The starting design was a 64-residue minibinder that laid two helices and an N-terminal loop across the β-strands of its target, a bacterial SnoaL-like domain-containing protein.

Target sequence: MKKVLVALFGLVAFYHAHVAADDFDYDAFVKAYYQAQVATQQPDATKEDLEHYLSFLTEDVGNQHFPNAPDDSREPDGKALMRKGMTHYLGGHTEYKAELMSYEVGYNAVVIKHKFSASGKRADGSEFSYAKTALDVLELEAGKVSVIRRYSK

Starting binder: QEFLLSEEESREMLAIILRALKRSRPRTPEHLRQSESFVVRFFERNGTLTEEEVRAAFRAAFGV

This is the structural model for those sequences.
Amino acid sequence: MKKVLVALFGLVAFYHAHVAADDFDYDAFVKAYYQAQVATQQPDATKEDLEHYLSFLTEDVGNQHFPNAPDDSREPDGKALMRKGMTHYLGGHTEYKAELMSYEVGYNAVVIKHKFSASGKRADGSEFSYAKTALDVLELEAGKVSVIRRYSK
Amino acid sequence: QEFLLSEEESREMLAIILRALKRSRPRTPEHLRQSESFVVRFFERNGTLTEEEVRAAFRAAFGV
């Protein structure tokens, strides 16, 4: 029956949109998002790992890092700029450890508290290492991250 | 040790989080309540602002 098929199709389309907006599984999202982010930082990270992480973001994602990169603007090429920057550093760590400490959920908003430590070598052979605790404030739009705001120290 | 925001860092993060929540456009009393509770819980765990200060800032930002 054509009316039944239209109703079923409408329910599927509505369900997908509704799940992304109102019944969104924040627990699964945060874990998958964080795991994808961490994968991009590993010594053996690949371009496929990066594309998987980027698939969580809107095309115009804003990406703010306090205090050195305070601009949170959503520009049409926001994801493309992130891809370019992250590609440059892909595989640059010799070690990367990460812990998801906690997260809190608001309405279409998440705060992730996490810590990480990293080491690697620069092109001139010098070594670097760092350890940070970070708060990532994520704005969500239709099940994707539209703005990333990171504070770390 | 545990990540703890100083008073200055807490005020900076509060402004950031309130801006993010405002962009998320909580529209019902229930969404507003959930958002306020979210901010209160965040600062209980990570900052030095009092619950009263956090609620006052939230309510000023959302006009409630």

The binder's Phe3, Leu5, Met13 and Phe42 gathered around target Leu135, while Phe38, on the second helix, covered target Val111 and the strand from Glu104 to Gly106. Salt bridges bordered this nonpolar core, joining binder Glu9 to target Lys153, binder Arg23 to target Asp72, and binder Arg41 and Arg45 to target Glu104.

All structures and binding outcomes here were predicted, not measured. Each candidate made substitutions in the best binder so far, called the baseline.

The first candidate was Leu49→Pro, at a loop position with no steady contact with the target. In the prediction, it made binding far stronger, and it became the baseline. Pro49 made no steady contact either, though binder Phe38 now reached target Val110 and binder Ser24 let go of target Tyr107. Proline may have stiffened the loop and helped seat the second helix, but the contacts alone did not explain so large a gain.

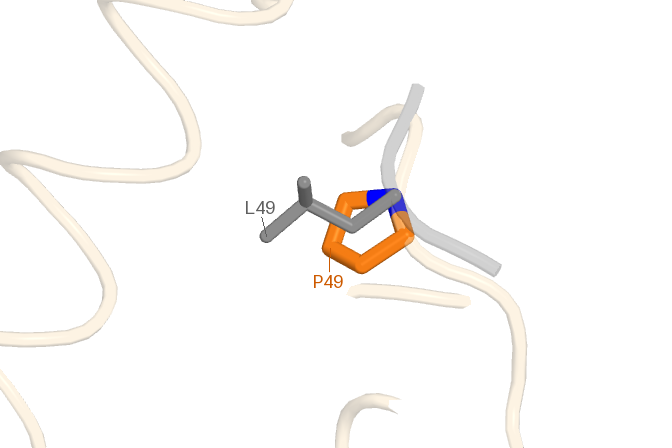
Leu49→Pro, with the old side chain in gray and the new in orange; target residues, otherwise blue, are too distant to appear. These views use one predicted model apiece and draw its polar contacts as dashes; a bond that most other predictions lack is treated as absent in the text.

Next came Phe3→Met/Glu9→Lys/Arg23→Lys. Phe3 had nestled among target Lys113, Thr133, Leu135, Tyr151 and Lys153, while Glu9 paired with target Lys153 and Arg23 with target Asp72 and Glu139. Predicted affinity showed a steep decline from the baseline. Met3 found no lasting contact, and neither lysine kept the old salt bridges. Losing an aromatic anchor and reversing a charge near target Lys153 could both have hurt.

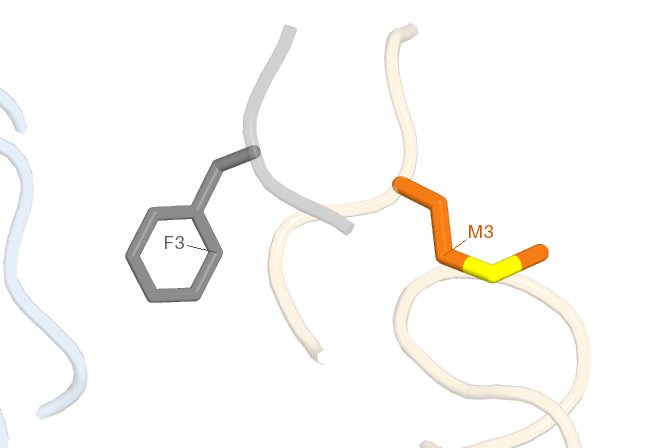
Phe3→Met, with the old binder overlaid on the new pose and no target residue near enough to draw.

Arg23→Leu/Ser35→Val/Phe38→Met replaced the same bridging arginine, a serine that grazed target Tyr107, and the ring covering the target's Glu104 strand. According to the prediction, the binder became far worse at holding the target. It could not be placed reliably, so there were no new contacts to read. Leucine's inability to form salt bridges was one possible cause, but the substitutions could not be judged separately.

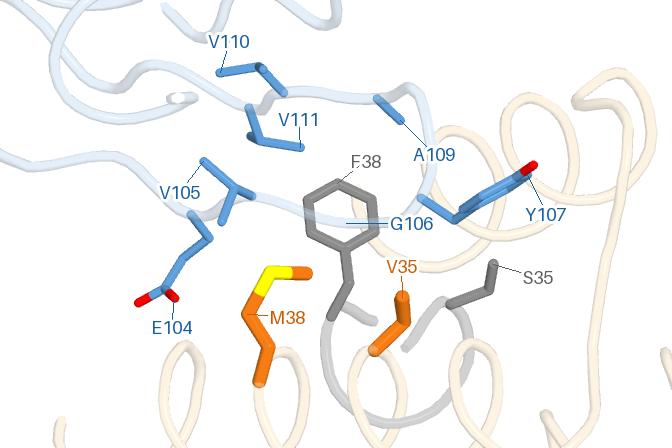
Phe38→Met and Ser35→Val beside target Glu104 to Tyr107 and Ala109 to Val111.

In Met13→Phe/Ser24→Ala/His31→Glu, the outgoing methionine had touched target Phe66, Leu135 and Tyr151, the serine had hydrogen-bonded to the backbone of target Asn108, and the histidine had leaned on target Tyr107. The combination seemed strongly unfavorable to modelled binding. Phe13 reached target Val111 and Val137, Ala24 gave up the serine's bond, and Glu31 hydrogen-bonded to target Tyr107. Binder Asn46 also lost its bond to target Lys113. Partly burying a charge at position 31 may have been costly, though the contacts offered no clear culprit.

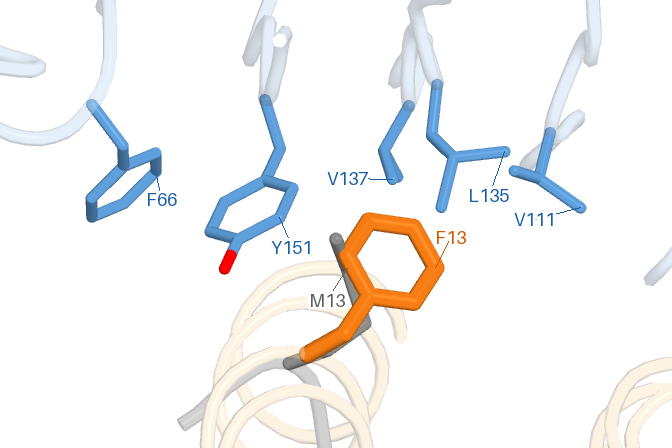
Met13→Phe among target Phe66, Val111, Leu135, Val137 and Tyr151.

Phe3→Leu/Glu9→Pro/Arg19→Met changed the N-terminal ring and two first-helix residues that had formed salt bridges with target Lys153 and Asp72. This candidate was dropped, with far worse predicted binding. No dependable bound arrangement emerged. Both bridging charges were gone, and proline, which lacks a backbone amide hydrogen, may also have disturbed the helix.

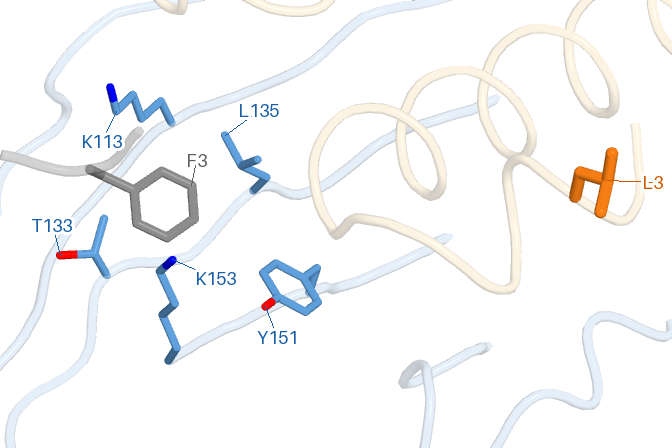
Phe3→Leu, overlaid on the earlier design's pose, with target Lys113, Thr133, Leu135, Tyr151 and Lys153.

Met13→Phe/Ser24→Ala/Phe38→Met regrouped earlier substitutions, at positions facing target Leu135, Asn108 and the Glu104 strand, respectively. Computed affinity rose far above the baseline, and all three were carried forward. Phe13 lay against target Val111, Leu135, Val137 and Tyr151, and Ala24 stayed beside target Asn108. Met38 covered the same target residues as the old ring, Glu104 to Gly106 and Ala109 to Val111. New hydrogen bonds linked binder Glu12 to target Tyr151 and binder Ser35 to the backbone of target Tyr107. Flexible methionine perhaps let the helix settle better, though this candidate alone could not assign credit.

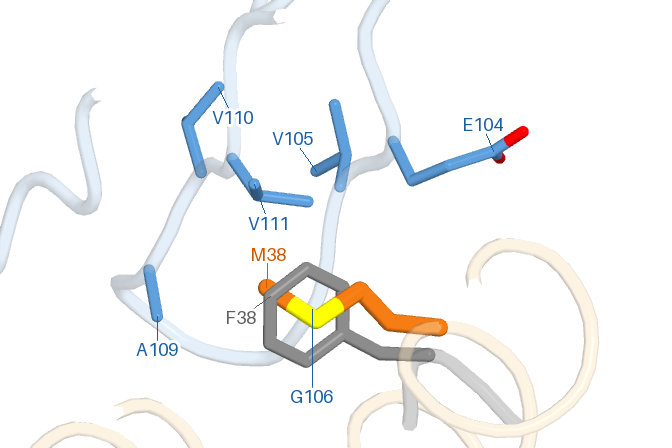
Phe38→Met against target Glu104 to Gly106 and Ala109 to Val111.

His31→Gln altered only the second-helix residue resting on target Tyr107. It made predicted binding essentially no different, so histidine stayed. Glutamine rested on the same tyrosine, suggesting that this contact did not require a ring.

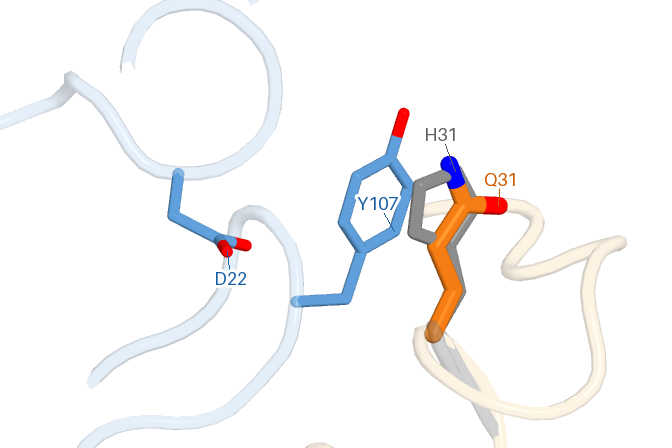
His31→Gln with target Asp22 and Tyr107.

Ala20→Leu/Arg23→Gln/Ser35→Arg followed. Ala20 had sat against target Glu139 and Arg149, Arg23 had bridged target Asp72 and Glu139, and Ser35 had bonded to the backbone of target Tyr107. The computed result was a decline in affinity from the baseline. The binder shifted, with Leu20 reaching target Phe66 and Val137, Gln23 bonding to target Gln64 and Asp72, and Arg35 to target Asn108. Binder Phe3 and Leu5 both left target Leu135. Bulk at two formerly small positions may have displaced the binder, while neutral glutamine could not replace the salt bridges.

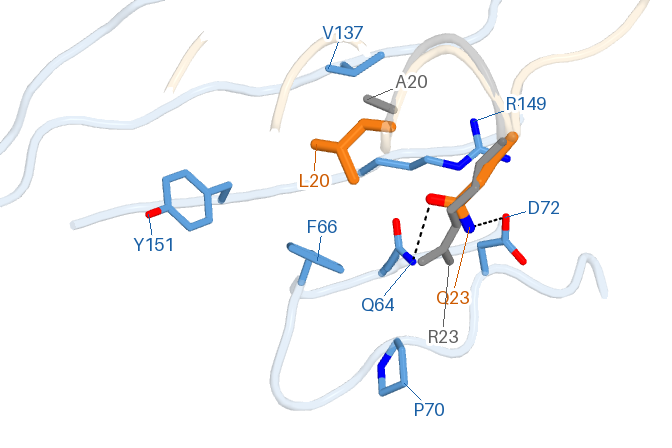
Arg23→Gln and Ala20→Leu near target Gln64, Phe66, Asp72, Val137 and Arg149, with the old binder overlaid on the new pose.

Glu9→Ser/Phe13→Glu/Ile16→His ran along the first helix, where Glu9 had paired with target Lys153, Phe13 had covered the patch around target Leu135, and Ile16 had touched target Phe66, Arg149 and Tyr151. The prediction had this binder holding the target less well. Ser9 made no steady contact, Glu13 paired with target Lys113, and His16 bonded to the backbone of target Arg149. These polar gains probably failed to repay the lost nonpolar packing, including part of binder Phe3's.

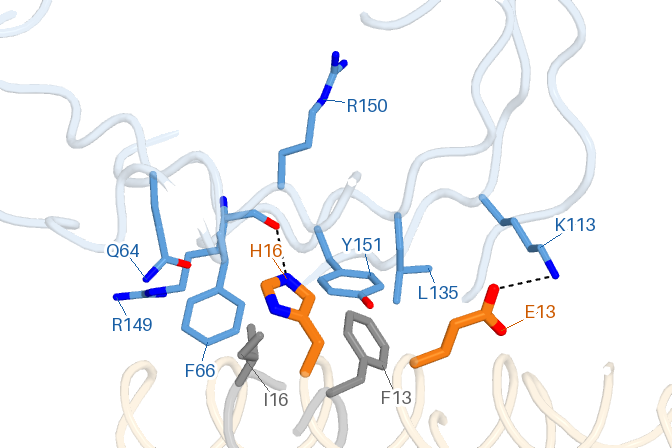
Ile16→His and Phe13→Glu with target Phe66, Lys113, Leu135, Arg149 and Tyr151.

Leu4→Gly/Arg19→Asn/His31→Leu involved a leucine that only brushed target Lys153, an arginine paired with target Asp72, and the histidine on target Tyr107. Placed in the baseline, the set appeared highly unfavorable to predicted binding. The binder had no trustworthy placement, leaving the cause uncertain. A floppier N-terminal loop and the missing salt bridge were both plausible contributors.

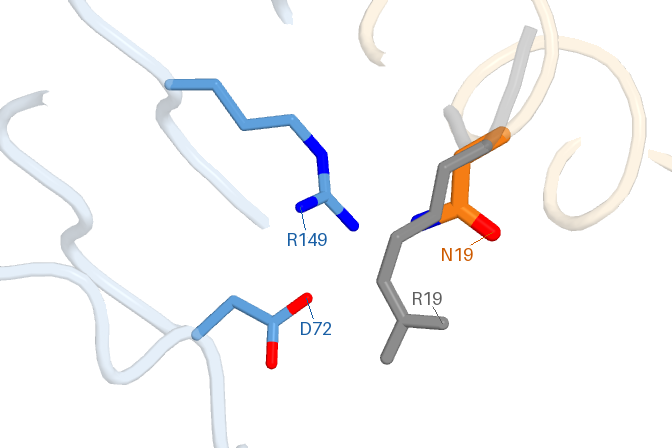
Arg19→Asn with target Asp72 and Arg149.

Phe13→Val/Met38→Arg/Arg45→Lys exchanged two nonpolar residues that shared target Val111, along with an arginine paired with target Glu104. It was set aside, as it was expected to bind far worse. In a shifted pose, Val13 kept only target Val137 and Tyr151, Arg38 traded its packing for a bond to the backbone of target Val105, and Lys45 lost the salt bridge. Thinner coverage of the hydrophobic surface was the likely problem.

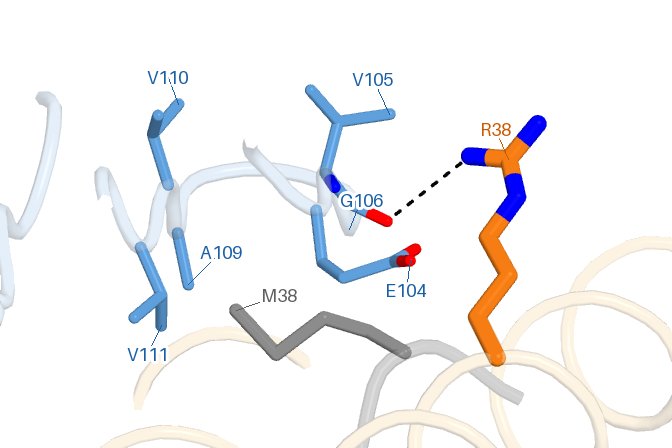
Met38→Arg beside target Glu104 to Gly106 and Ala109 to Val111.

Phe3→Trp enlarged the ring lying on target Lys113, Thr133, Leu135 and Lys153. Modelled affinity stayed about level with the baseline, which kept phenylalanine. Tryptophan preserved the backbone hydrogen bond to target Lys113 and spread onto target Ala134, Tyr151 and Ser152, while binder Leu5 lost touch with that tyrosine. The site apparently had room for a larger ring without rewarding it.

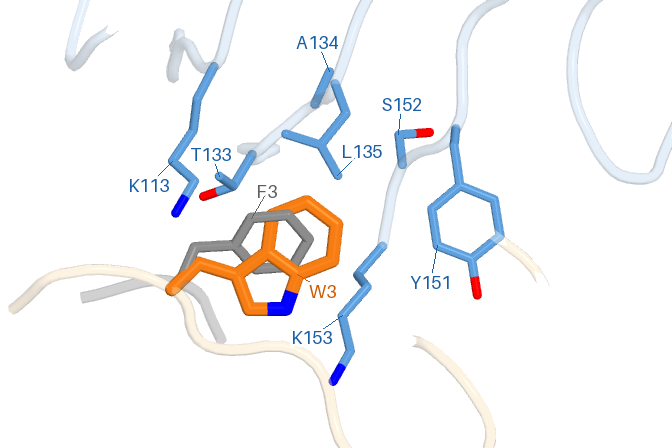
Phe3→Trp among target Lys113, Thr133 to Leu135 and Tyr151 to Lys153.

Met38→Glu changed just the side chain spanning the target's Glu104 and Val111 strands. It made predicted binding far weaker. The binder moved, leaving Glu38 only skimming target Leu11 and breaking the bridge from binder Arg23 to target Asp72. A carboxylate was probably ill suited to a largely nonpolar site bordered by the target's own Glu104.

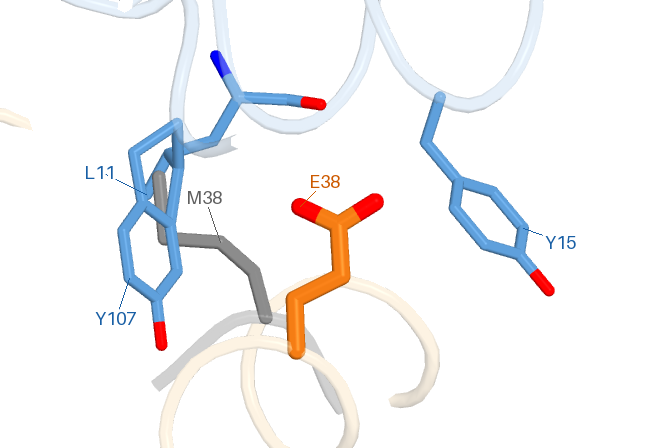
Met38→Glu with target Leu11, Tyr15 and Tyr107, the old binder overlaid on the new pose.

Phe13→Met/Ala24→Ser/His31→Gln restored two starting residues, where the baseline touched the target's Leu135 patch and Asn108, and revisited the contact with target Tyr107. Predicted affinity showed no real departure from the baseline, which was retained. Met13 touched target Leu135 and Tyr151, Ser24 regained its backbone bond to target Asn108, and Gln31 stayed on target Tyr107. Since His31→Gln alone had been neutral, this pointed to Met38 as the main source of the earlier three-way gain.

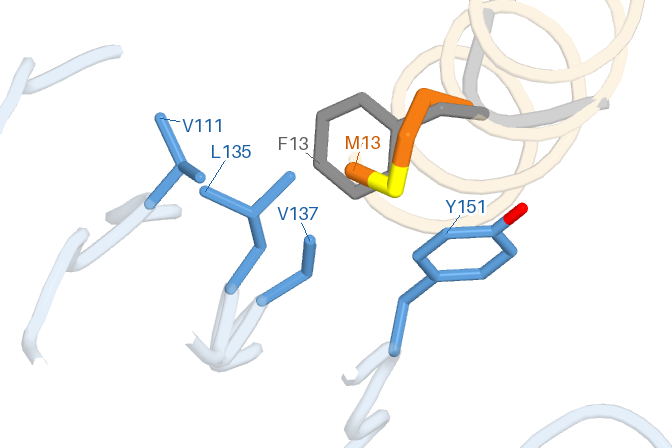
Phe13→Met with target Val111, Leu135, Val137 and Tyr151.

Met38→Gln put an uncharged amide of similar length in place of the methionine lying across the target's strands. By the prediction, the binder was much worse at holding on. Gln38 touched target Val105 and bonded to the backbone of target Gly106, but no longer covered target Ala109 to Val111. Charge was therefore unlikely to be the whole story at this position, which seemed to need a hydrophobic side chain.

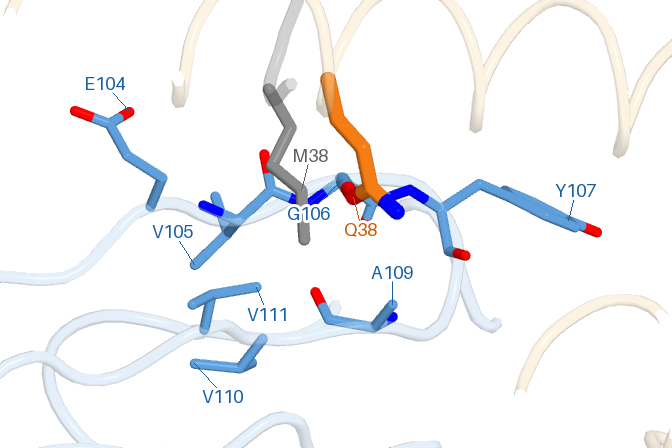
Met38→Gln beside target Glu104 to Tyr107 and Ala109 to Val111.

Leu4→Asp introduced an acid where the N-terminal loop made glancing contact with target Lys153. It seemed inconsequential for computed binding and was not adopted. Asp4 made a backbone hydrogen bond to that lysine but no salt bridge, suggesting that the side chain contributed little.

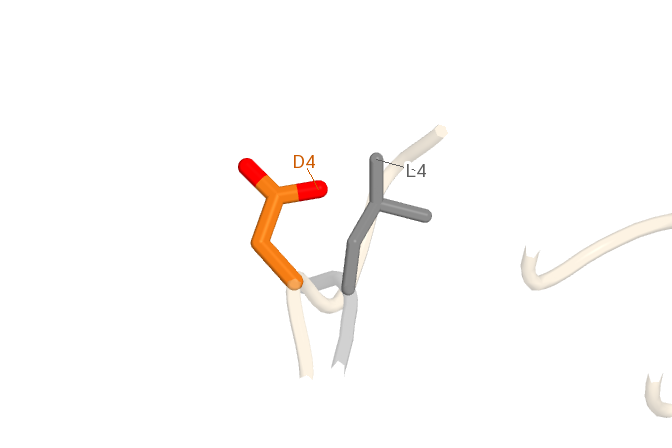
Leu4→Asp, with no target residue close enough to be shown.

Phe42→Glu placed an acid on the second helix, where the ring had met target Val111 and Leu135. The prediction was no gain and no loss, so the baseline stood. Glu42 still touched target Val111 but left Leu135. This position may have been peripheral enough for the carboxylate to stay in water.

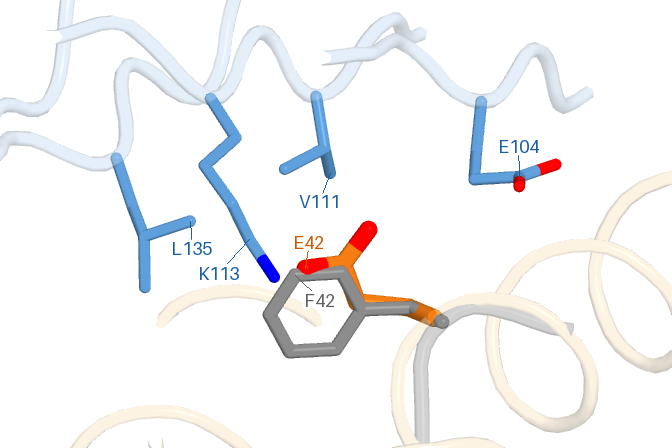
Phe42→Glu with target Glu104, Val111, Lys113 and Leu135.

The best design overall was thus Met13→Phe/Ser24→Ala/Phe38→Met/Leu49→Pro, with a confidently modelled interface and far better predicted binding than the start.

Final binder: QEFLLSEEESREFLAIILRALKRARPRTPEHLRQSESMVVRFFERNGTPTEEEVRAAFRAAFGV

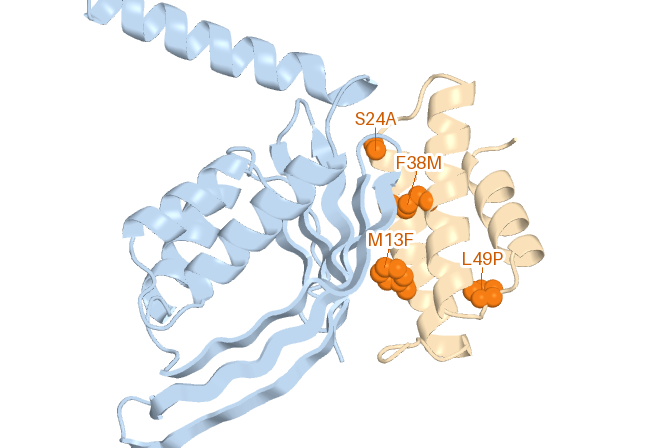
The final complex, with the target in pale blue, the binder in pale orange and the side chains that differ from the start as orange spheres.

Against this target, the predictions favored hydrophobic coverage of the strands around its Val111 and Leu135. Binder position 38 showed the clearest preference: methionine appeared better than phenylalanine, while glutamate and glutamine were each very costly. Phenylalanine or methionine served at position 13, and phenylalanine or tryptophan at position 3. Away from the interface, proline was strongly preferred to leucine at 49. The binder also tolerated Asp4, Gln31 and Glu42.

Around that core, the predictions favored keeping binder Glu9 opposite target Lys153, binder Arg19 and Arg23 near target Asp72, and binder Arg45 by target Glu104, with small residues at 20 and 35. Those preferences were less certain because they came from combined substitutions. The changes to avoid were polar or charged side chains at 38 and combinations that stripped away nonpolar packing or the bordering salt bridges, even when they offered new hydrogen bonds in return.